# Nanobody variants against a dinitrogenase cofactor biosynthesis domain

A methionine on a β-strand sat at the centre of this binding site, with helices and loops around it. The target was a dinitrogenase iron-molybdenum cofactor biosynthesis domain-containing protein from Bacillota, and the binder was a 122-residue nanobody. All structures and binding outcomes here came from a predictive model, and none was measured.

Target sequence: MRIAIPVVSGEVFSPLANAEAFHFYEDDHGKIVREFLEPMEENGTDAAVGLLERYGIDALLCGTIDDTERTAVGMAGIMLFPGYSGKADDAALRFLSGSVVSDPNNHCNACGFKGACSLKDKGGCGGN

Starting nanobody: EVQLVESGGRLVRTGGSLRLSCAASGRTSGVNLVGWFRQAPGKEREVVAAIALRRGTTWHADFVKGRFTISRDNAKNTVYLQMNSLKPEDTAVYYCAAGLNLVVAESAFDYWGQGTQVTVSS

Modelled complex:
Amino acid sequence: MRIAIPVVSGEVFSPLANAEAFHFYEDDHGKIVREFLEPMEENGTDAAVGLLERYGIDALLCGTIDDTERTAVGMAGIMLFPGYSGKADDAALRFLSGSVVSDPNNHCNACGFKGACSLKDKGGCGGN
Amino acid sequence: EVQLVESGGRLVRTGGSLRLSCAASGRTSGVNLVGWFRQAPGKEREVVAAIALRRGTTWHADFVKGRFTISRDNAKNTVYLQMNSLKPEDTAVYYCAAGLNLVVAESAFDYWGQGTQVTVSS
Repeated sequence: MRIAIPVVSGEVFSPLANAEAFHFYEDDHGKIVREFLEPMEENGTDAAVGLLERYGIDALLCGTIDDTERTAVGMAGIMLFPGYSGKADDAALRFLSGSVVSDPNNHCNACGFKGACSLKDKGGCGGN
Repeated sequence: EVQLVESGGRLVRTGGSLRLSCAASGRTSGVNLVGWFRQAPGKEREVVAAIALRRGTTWHADFVKGRFTISRDNAKNTVYLQMNSLKPEDTAVYYCAAGLNLVVAESAFDYWGQGTQVTVSS
């Protein structure tokens, strides 16, 4: 599953039309296997939804959402999960981690093991 | 104007399998999202899985990933929940819900079925 979070300074931001960037995460069975930040070059709801469509986003995590945003995201066929706040990485982990937390006896988290990571970020997460 | 009827809930043993059905009738052309929820005794109702009807995109809560699969049959206006490797903690009333938008939150679903009981014995 591919997940997007609108961000300003790494935090969940609303409205999505004015976000500085989207933080993208790829989930595989509750683990983040890829992530990256994609800056918005244009403002506005249409530009935001166009970006989400280009990257094949399945789910959008956001704070609040207005009727225009809900309609535009829905027309793109993207599932919407509202009610998130704070750091985008924490929001992504909360969304995925009903059972995805660091094992106390394992140093690997969603991005920890080398064999599973192919993203360009620090720490090396696997891509699928 | 949308009516949802769940079926298929019954008693099964731990490790067993069960398929729930959610049949939709009425003015269904505006329905864009179907979700399965469950409510165990003494617990809050929680979302289990959802399907976006136009793209066919599915989402499953982490506690059921790999065990439960949501699917649809558009010809029958029916959504299914295949439940495998059942555990006693899966015991709950399972509800089907339909939404006119793609917001996956309990309060955002517009139509609800009456529920079907699933009981998993040890």

Numbering runs sequentially along each chain, without an antibody scheme, and residues belong to the binder unless marked as the target's. At the start, CDR3 paired with the backbone of target L80, while CDR2 lay over target D58, G77 and M79. Each round was compared with the incumbent, the best design up to that point.

## Round 1: L100D

Consider L100D, at a CDR3 leucine with no steady target contact. Predicted affinity was neither raised nor lowered, so the starting design remained the incumbent. The pose shifted, and the aspartate formed a salt bridge with target K114. An exposed ion pair may barely repay the cost of shedding water.

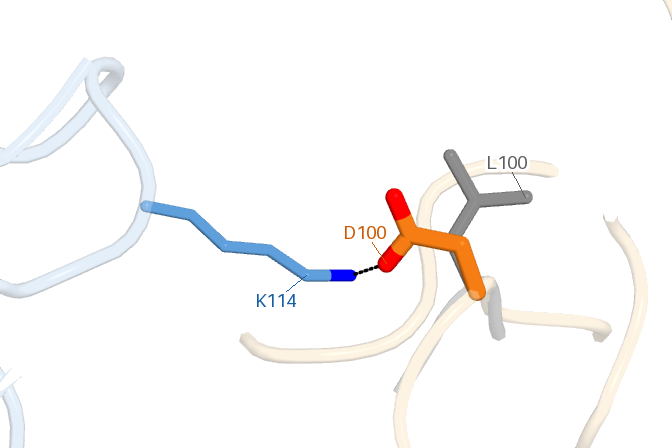
L100D near target K114, with the old binder laid onto the new pose, the old side chain gray, the new one orange and the target blue. Here and below, any dashes link polar atoms that lie close in one sampled model; a bond that most other predictions lack is treated as absent in the text.

## Round 2: V104I

V104 in CDR3 rested against target M79 and F81 and made a backbone hydrogen bond with target L80. With V104I included, the binder was expected to underperform the incumbent. Isoleucine kept the same partners, but the pose shifted, suggesting that its extra carbon was hard to accommodate.

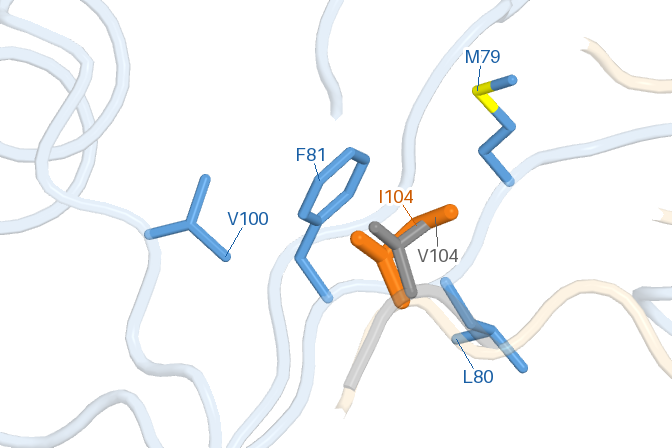
V104I with target M79, L80, F81 and V100, the old binder overlaid on the new pose.

## Round 3: T57I

T57 in CDR2 touched target M79. The model suggested that T57I left affinity higher than before, and it became the incumbent. Isoleucine kept that contact and also reached target D58. A larger nonpolar side chain probably covered this patch better, although the shifted pose cost R55 its hydrogen bond to target A76.

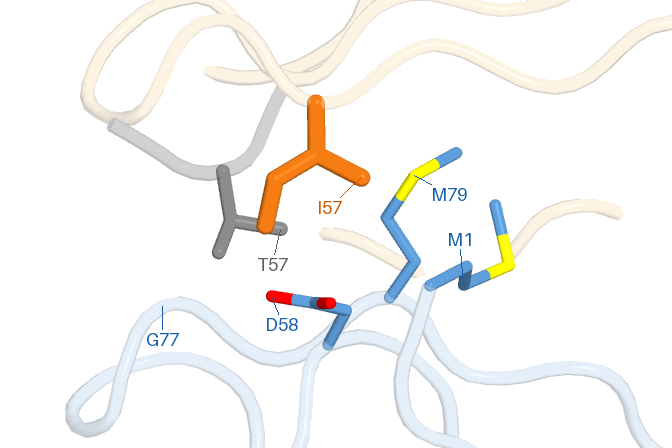
T57I beside target M1, D58, G77 and M79.

## Round 4: A52M/L102S/E106L

A52 in CDR2 touched target M79. In CDR3, L102 lay against target G77 and I78 and paired with target L80, while E106 only grazed target residues 111 to 113. A52M/L102S/E106L was predicted to leave the binder holding less tightly, and was dropped.

M52 added contact with target G77, S102 hydrogen-bonded to the backbone of target I78, and L106 found no steady partner. Methionine may have crowded the interface, but the three changes could not be judged separately.

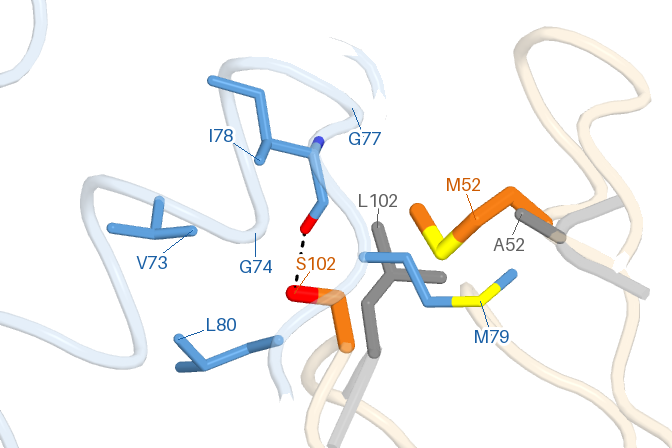
L102S and A52M near target G74, G77, I78, M79 and L80.

## Round 5: L102T

This time the leucine lying against target G77 and I78 was changed alone. L102T improved predicted binding and was carried forward with T57I.

Threonine kept the main-chain bond to target L80, touched target G74 and hydrogen-bonded to the backbone of target I78. In the shifted pose, R54 settled against target M75 and G77. Glycine-rich surfaces leave backbone accessible, which probably suited a short side chain offering both a hydroxyl and a methyl.

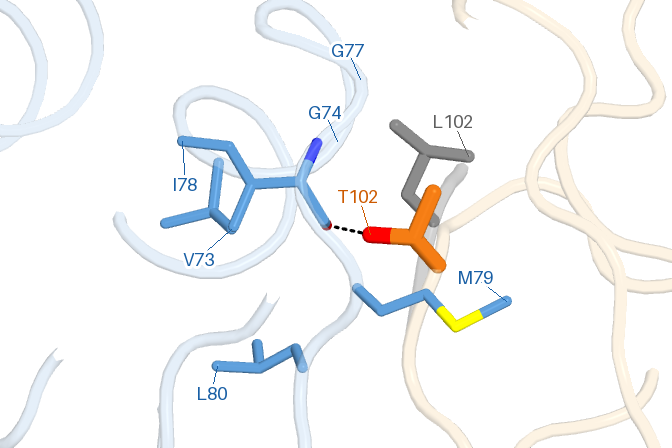
L102T with target G74, G77, I78 and L80.

## Round 6: R55F

Consider R55F in CDR2, where arginine formed a salt bridge with target D58, hydrogen-bonded to the backbone of target I57 and leaned on target G77. Computed affinity fell far below the incumbent's. Phenylalanine retained only the glycine contact. Its ring offers neither a charge nor a hydrogen bond donor, which likely explained the large loss.

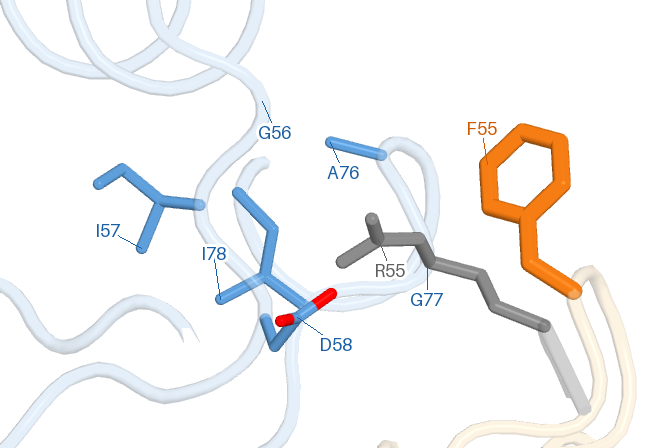
R55F facing target I57, D58, A76 and G77.

## Round 7: R54Y/T102V/V103D

R54 in CDR2 touched target M75 and G77, T102 bonded to the target backbone, and V103 in CDR3 sat against target L80 and P82. With R54Y/T102V/V103D included, the binder was expected to fall far short of the incumbent.

The model could not place this variant reliably, so no new contacts could be read. Removing the threonine hydroxyl and putting a charge on a nonpolar patch were plausible causes, though neither was isolated.

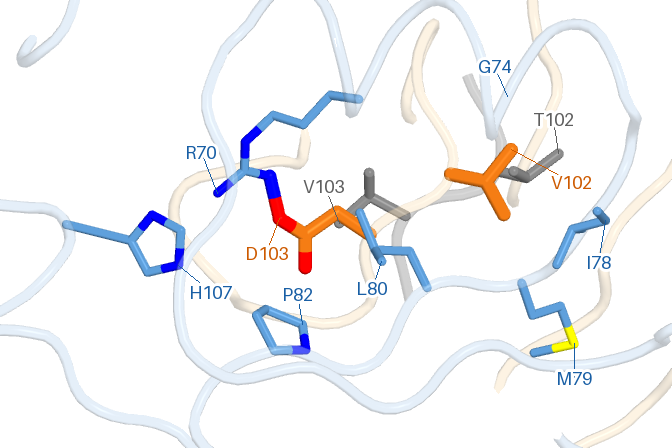
T102V and V103D with target R70, G74, I78, L80 and P82.

## Round 8: V103Y

Here only the valine contacting target L80 and P82 was replaced. The model suggested that V103Y left affinity much lower than before. Tyrosine kept both partners and reached target I65 and R70, but the pose moved. The ring was probably too large for this spot, whatever extra surface it touched.

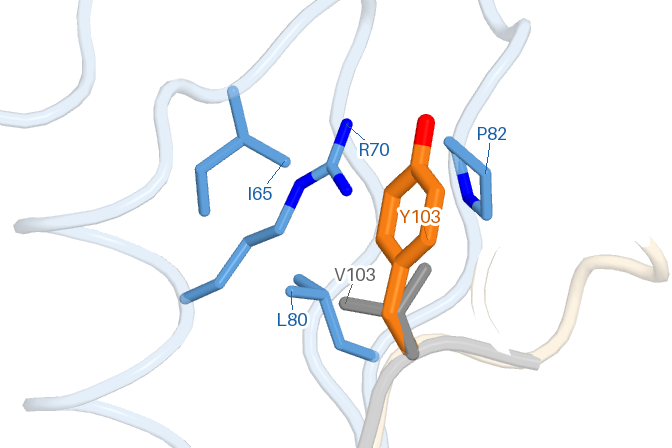
V103Y among target I65, R70, L80 and P82, the old binder overlaid on the new pose.

## Round 9: A52L/I57E/V103Y

A52 contacted target M79, I57 contacted target D58, and V103 met target L80 and P82. A52L/I57E/V103Y was predicted to leave the binder holding far less tightly, and no trustworthy pose emerged. V103Y had already caused a large drop alone. Glutamate next to target D58 could have added repulsion, but its share remained unknown.

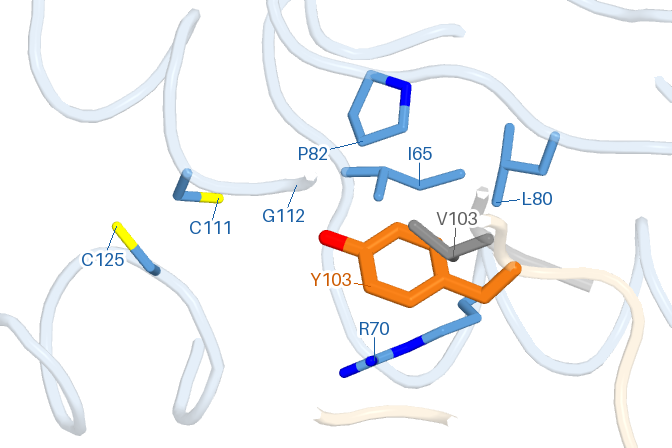
V103Y with target I65, R70, L80 and P82.

## Round 10: V104L/E106D/A108I

V104 lay on target M79 and F81, while E106 and A108, further along CDR3, had no steady partners. Together, V104L/E106D/A108I impaired modelled binding and was set aside.

L104 kept its backbone bond but exchanged target M79 for target V100, and the other new residues only brushed the target. This fitted the size limit suggested by V104I, without proving leucine responsible.

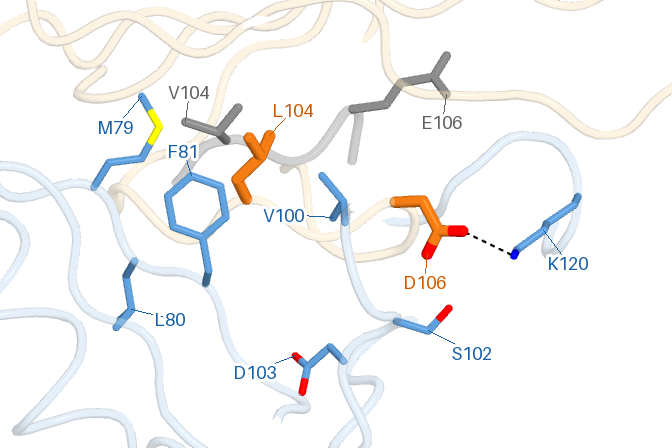
V104L and E106D near target M79, L80, F81, V100 and S102.

## Round 11: N101D

Consider N101D, at a CDR3 asparagine resting against target R70. Predicted affinity stayed about level, and the incumbent stood. Aspartate turned the contact into a salt bridge, perhaps gaining no more than it paid in desolvation. A52 lost touch with target M79, as in several weaker variants, so that loss alone seemed a poor explanation for them.

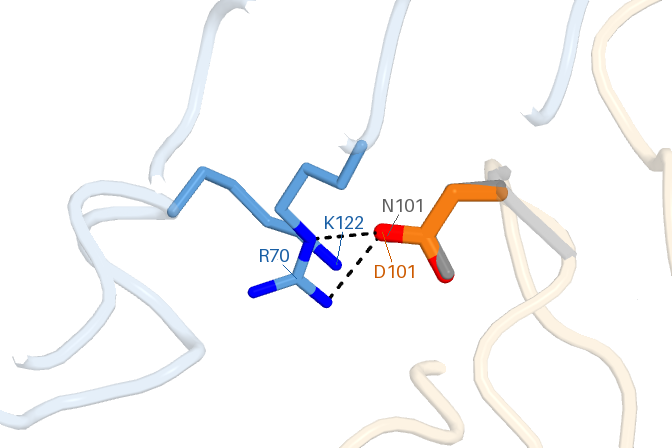
N101D near target R70 and K122.

## Round 12: N101W/V103L/A105Y

In CDR3, N101 touched target R70, V103 touched target L80 and P82, and A105 touched target S102. Carrying N101W/V103L/A105Y, the binder was expected to trail the incumbent by a wide margin.

W101 added a hydrogen bond to target T71, L103 reached target R70, and Y105 lay against target P82, D103 and P104. These contacts did not explain the drop, though excess bulk at position 103 would agree with round 8.

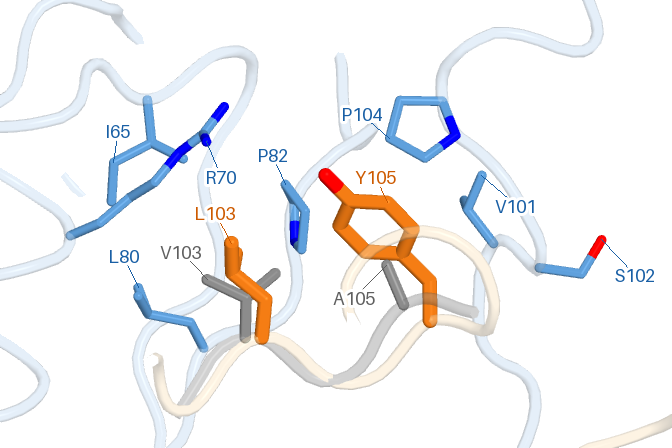
A105Y and V103L with target R70, L80, P82, S102 and P104.

## Round 13: N32L/A105Q/A108E

N32 in CDR1 and A108 had no steady contacts, while A105 rested on target S102. The model suggested that N32L/A105Q/A108E left affinity higher, and all three changes joined the incumbent.

In the shifted pose, L32 covered target G74, Q105 grazed target P82, and E108 formed a salt bridge with target R70. Nonpolar cover and charge pairing along the target helix could both have helped, but no single change could be credited.

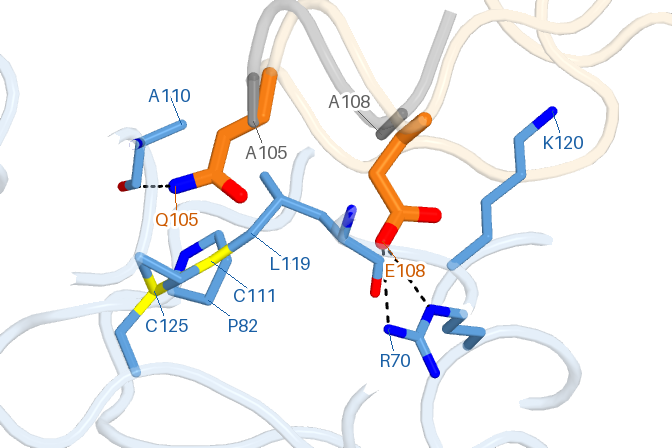
A105Q and A108E with target R70, P82, L119 and K120.

## Round 14: Q105W

Q105 made only glancing contact with target P82. Q105W was predicted to leave the binder holding about as tightly, so glutamine stayed. Tryptophan spread across target P82, G83 and S102 to P104, and hydrogen-bonded to the backbone of target V101. The broader footprint brought no clear benefit, suggesting that this rim contributed little.

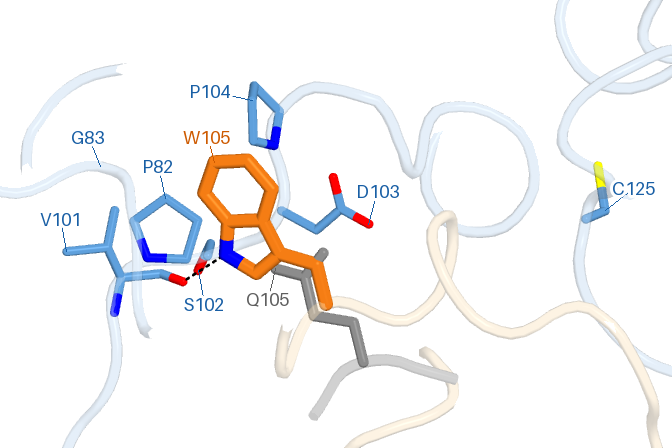
Q105W beside target P82, G83 and V101 to P104.

## Round 15: V104T

V104 still contacted target M79 and F81 and paired with target L80. V104T, which swapped a methyl for a hydroxyl, impaired predicted binding and was not kept. Threonine has nearly the same shape and retained the same partners. The likely cost was burying a polar group against methionine and phenylalanine.

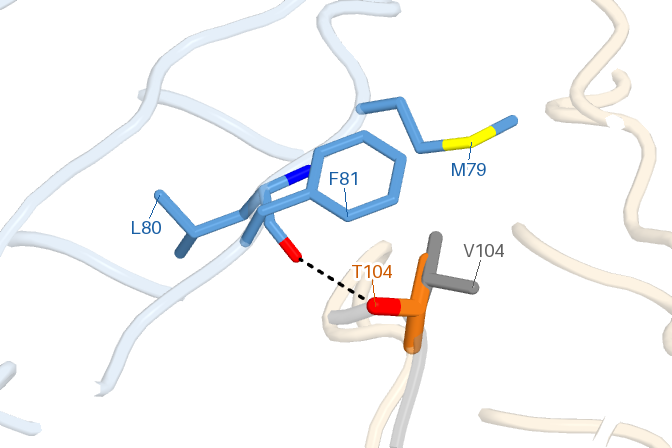
V104T against target M79, L80 and F81.

## Round 16: R54K

Consider R54K, where arginine lay against target M75 and hydrogen-bonded to its backbone. Computed affinity was essentially unchanged, and arginine stayed. Lysine lacked that hydrogen bond but touched target M75 and G77, so either long, basic side chain seemed adequate.

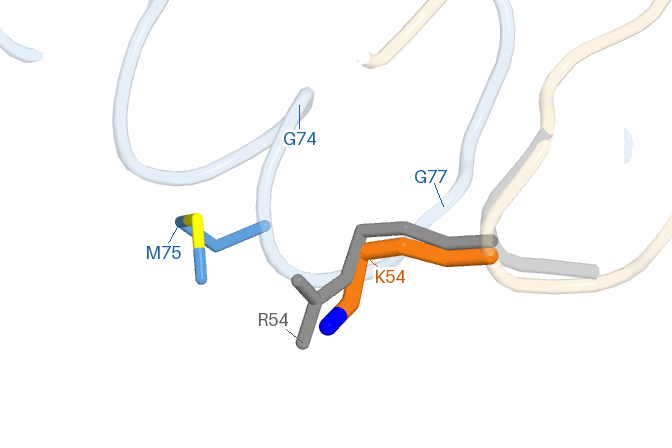
R54K near target G74, M75 and G77.

## Round 17: E108D

E108 formed a salt bridge with target R70. With E108D included, the binder was expected to track the incumbent closely, and glutamate was retained. The pose shifted and aspartate preserved the bridge, suggesting that the length of the acid mattered little.

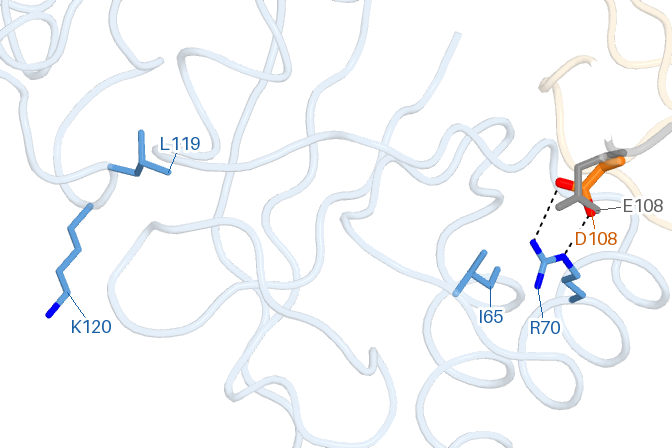
E108D with target I65, R70, L119 and K120.

## The best design and what the predictions favored

The best design carried N32L/T57I/L102T/A105Q/A108E. It was predicted to bind far better than the start, with a confidently modelled interface.

Final sequence: EVQLVESGGRLVRTGGSLRLSCAASGRTSGVLLVGWFRQAPGKEREVVAAIALRRGITWHADFVKGRFTISRDNAKNTVYLQMNSLKPEDTAVYYCAAGLNTVVQESEFDYWGQGTQVTVSS

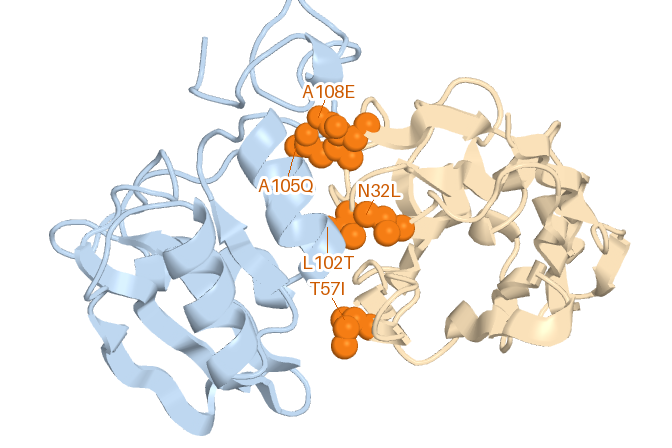
The whole final complex, with the target pale blue, the binder pale orange and side chains that differ from the start as orange spheres.

The predictions favored compact CDR3 side chains where the binder's backbone paired with target L80. That meant threonine at 102 to bond to the backbone of target I78, valine at 103 against target L80 and P82, and valine at 104 on target M79 and F81.

In CDR2, they favored arginine at 55 and isoleucine at 57, both engaging target D58. W59 covered target M79, F81 and F95 but was never varied. Leucine at 32 and an acid at 108 were supported only as part of a combined change, while positions 54, 101 and 105 each tolerated a substitution.

The predictions argued against an aromatic ring at 55 or 103, and against extra bulk or polarity at 104. Added contacts and salt bridges did not reliably raise computed affinity, and a close fit along the central target strand appeared to matter more.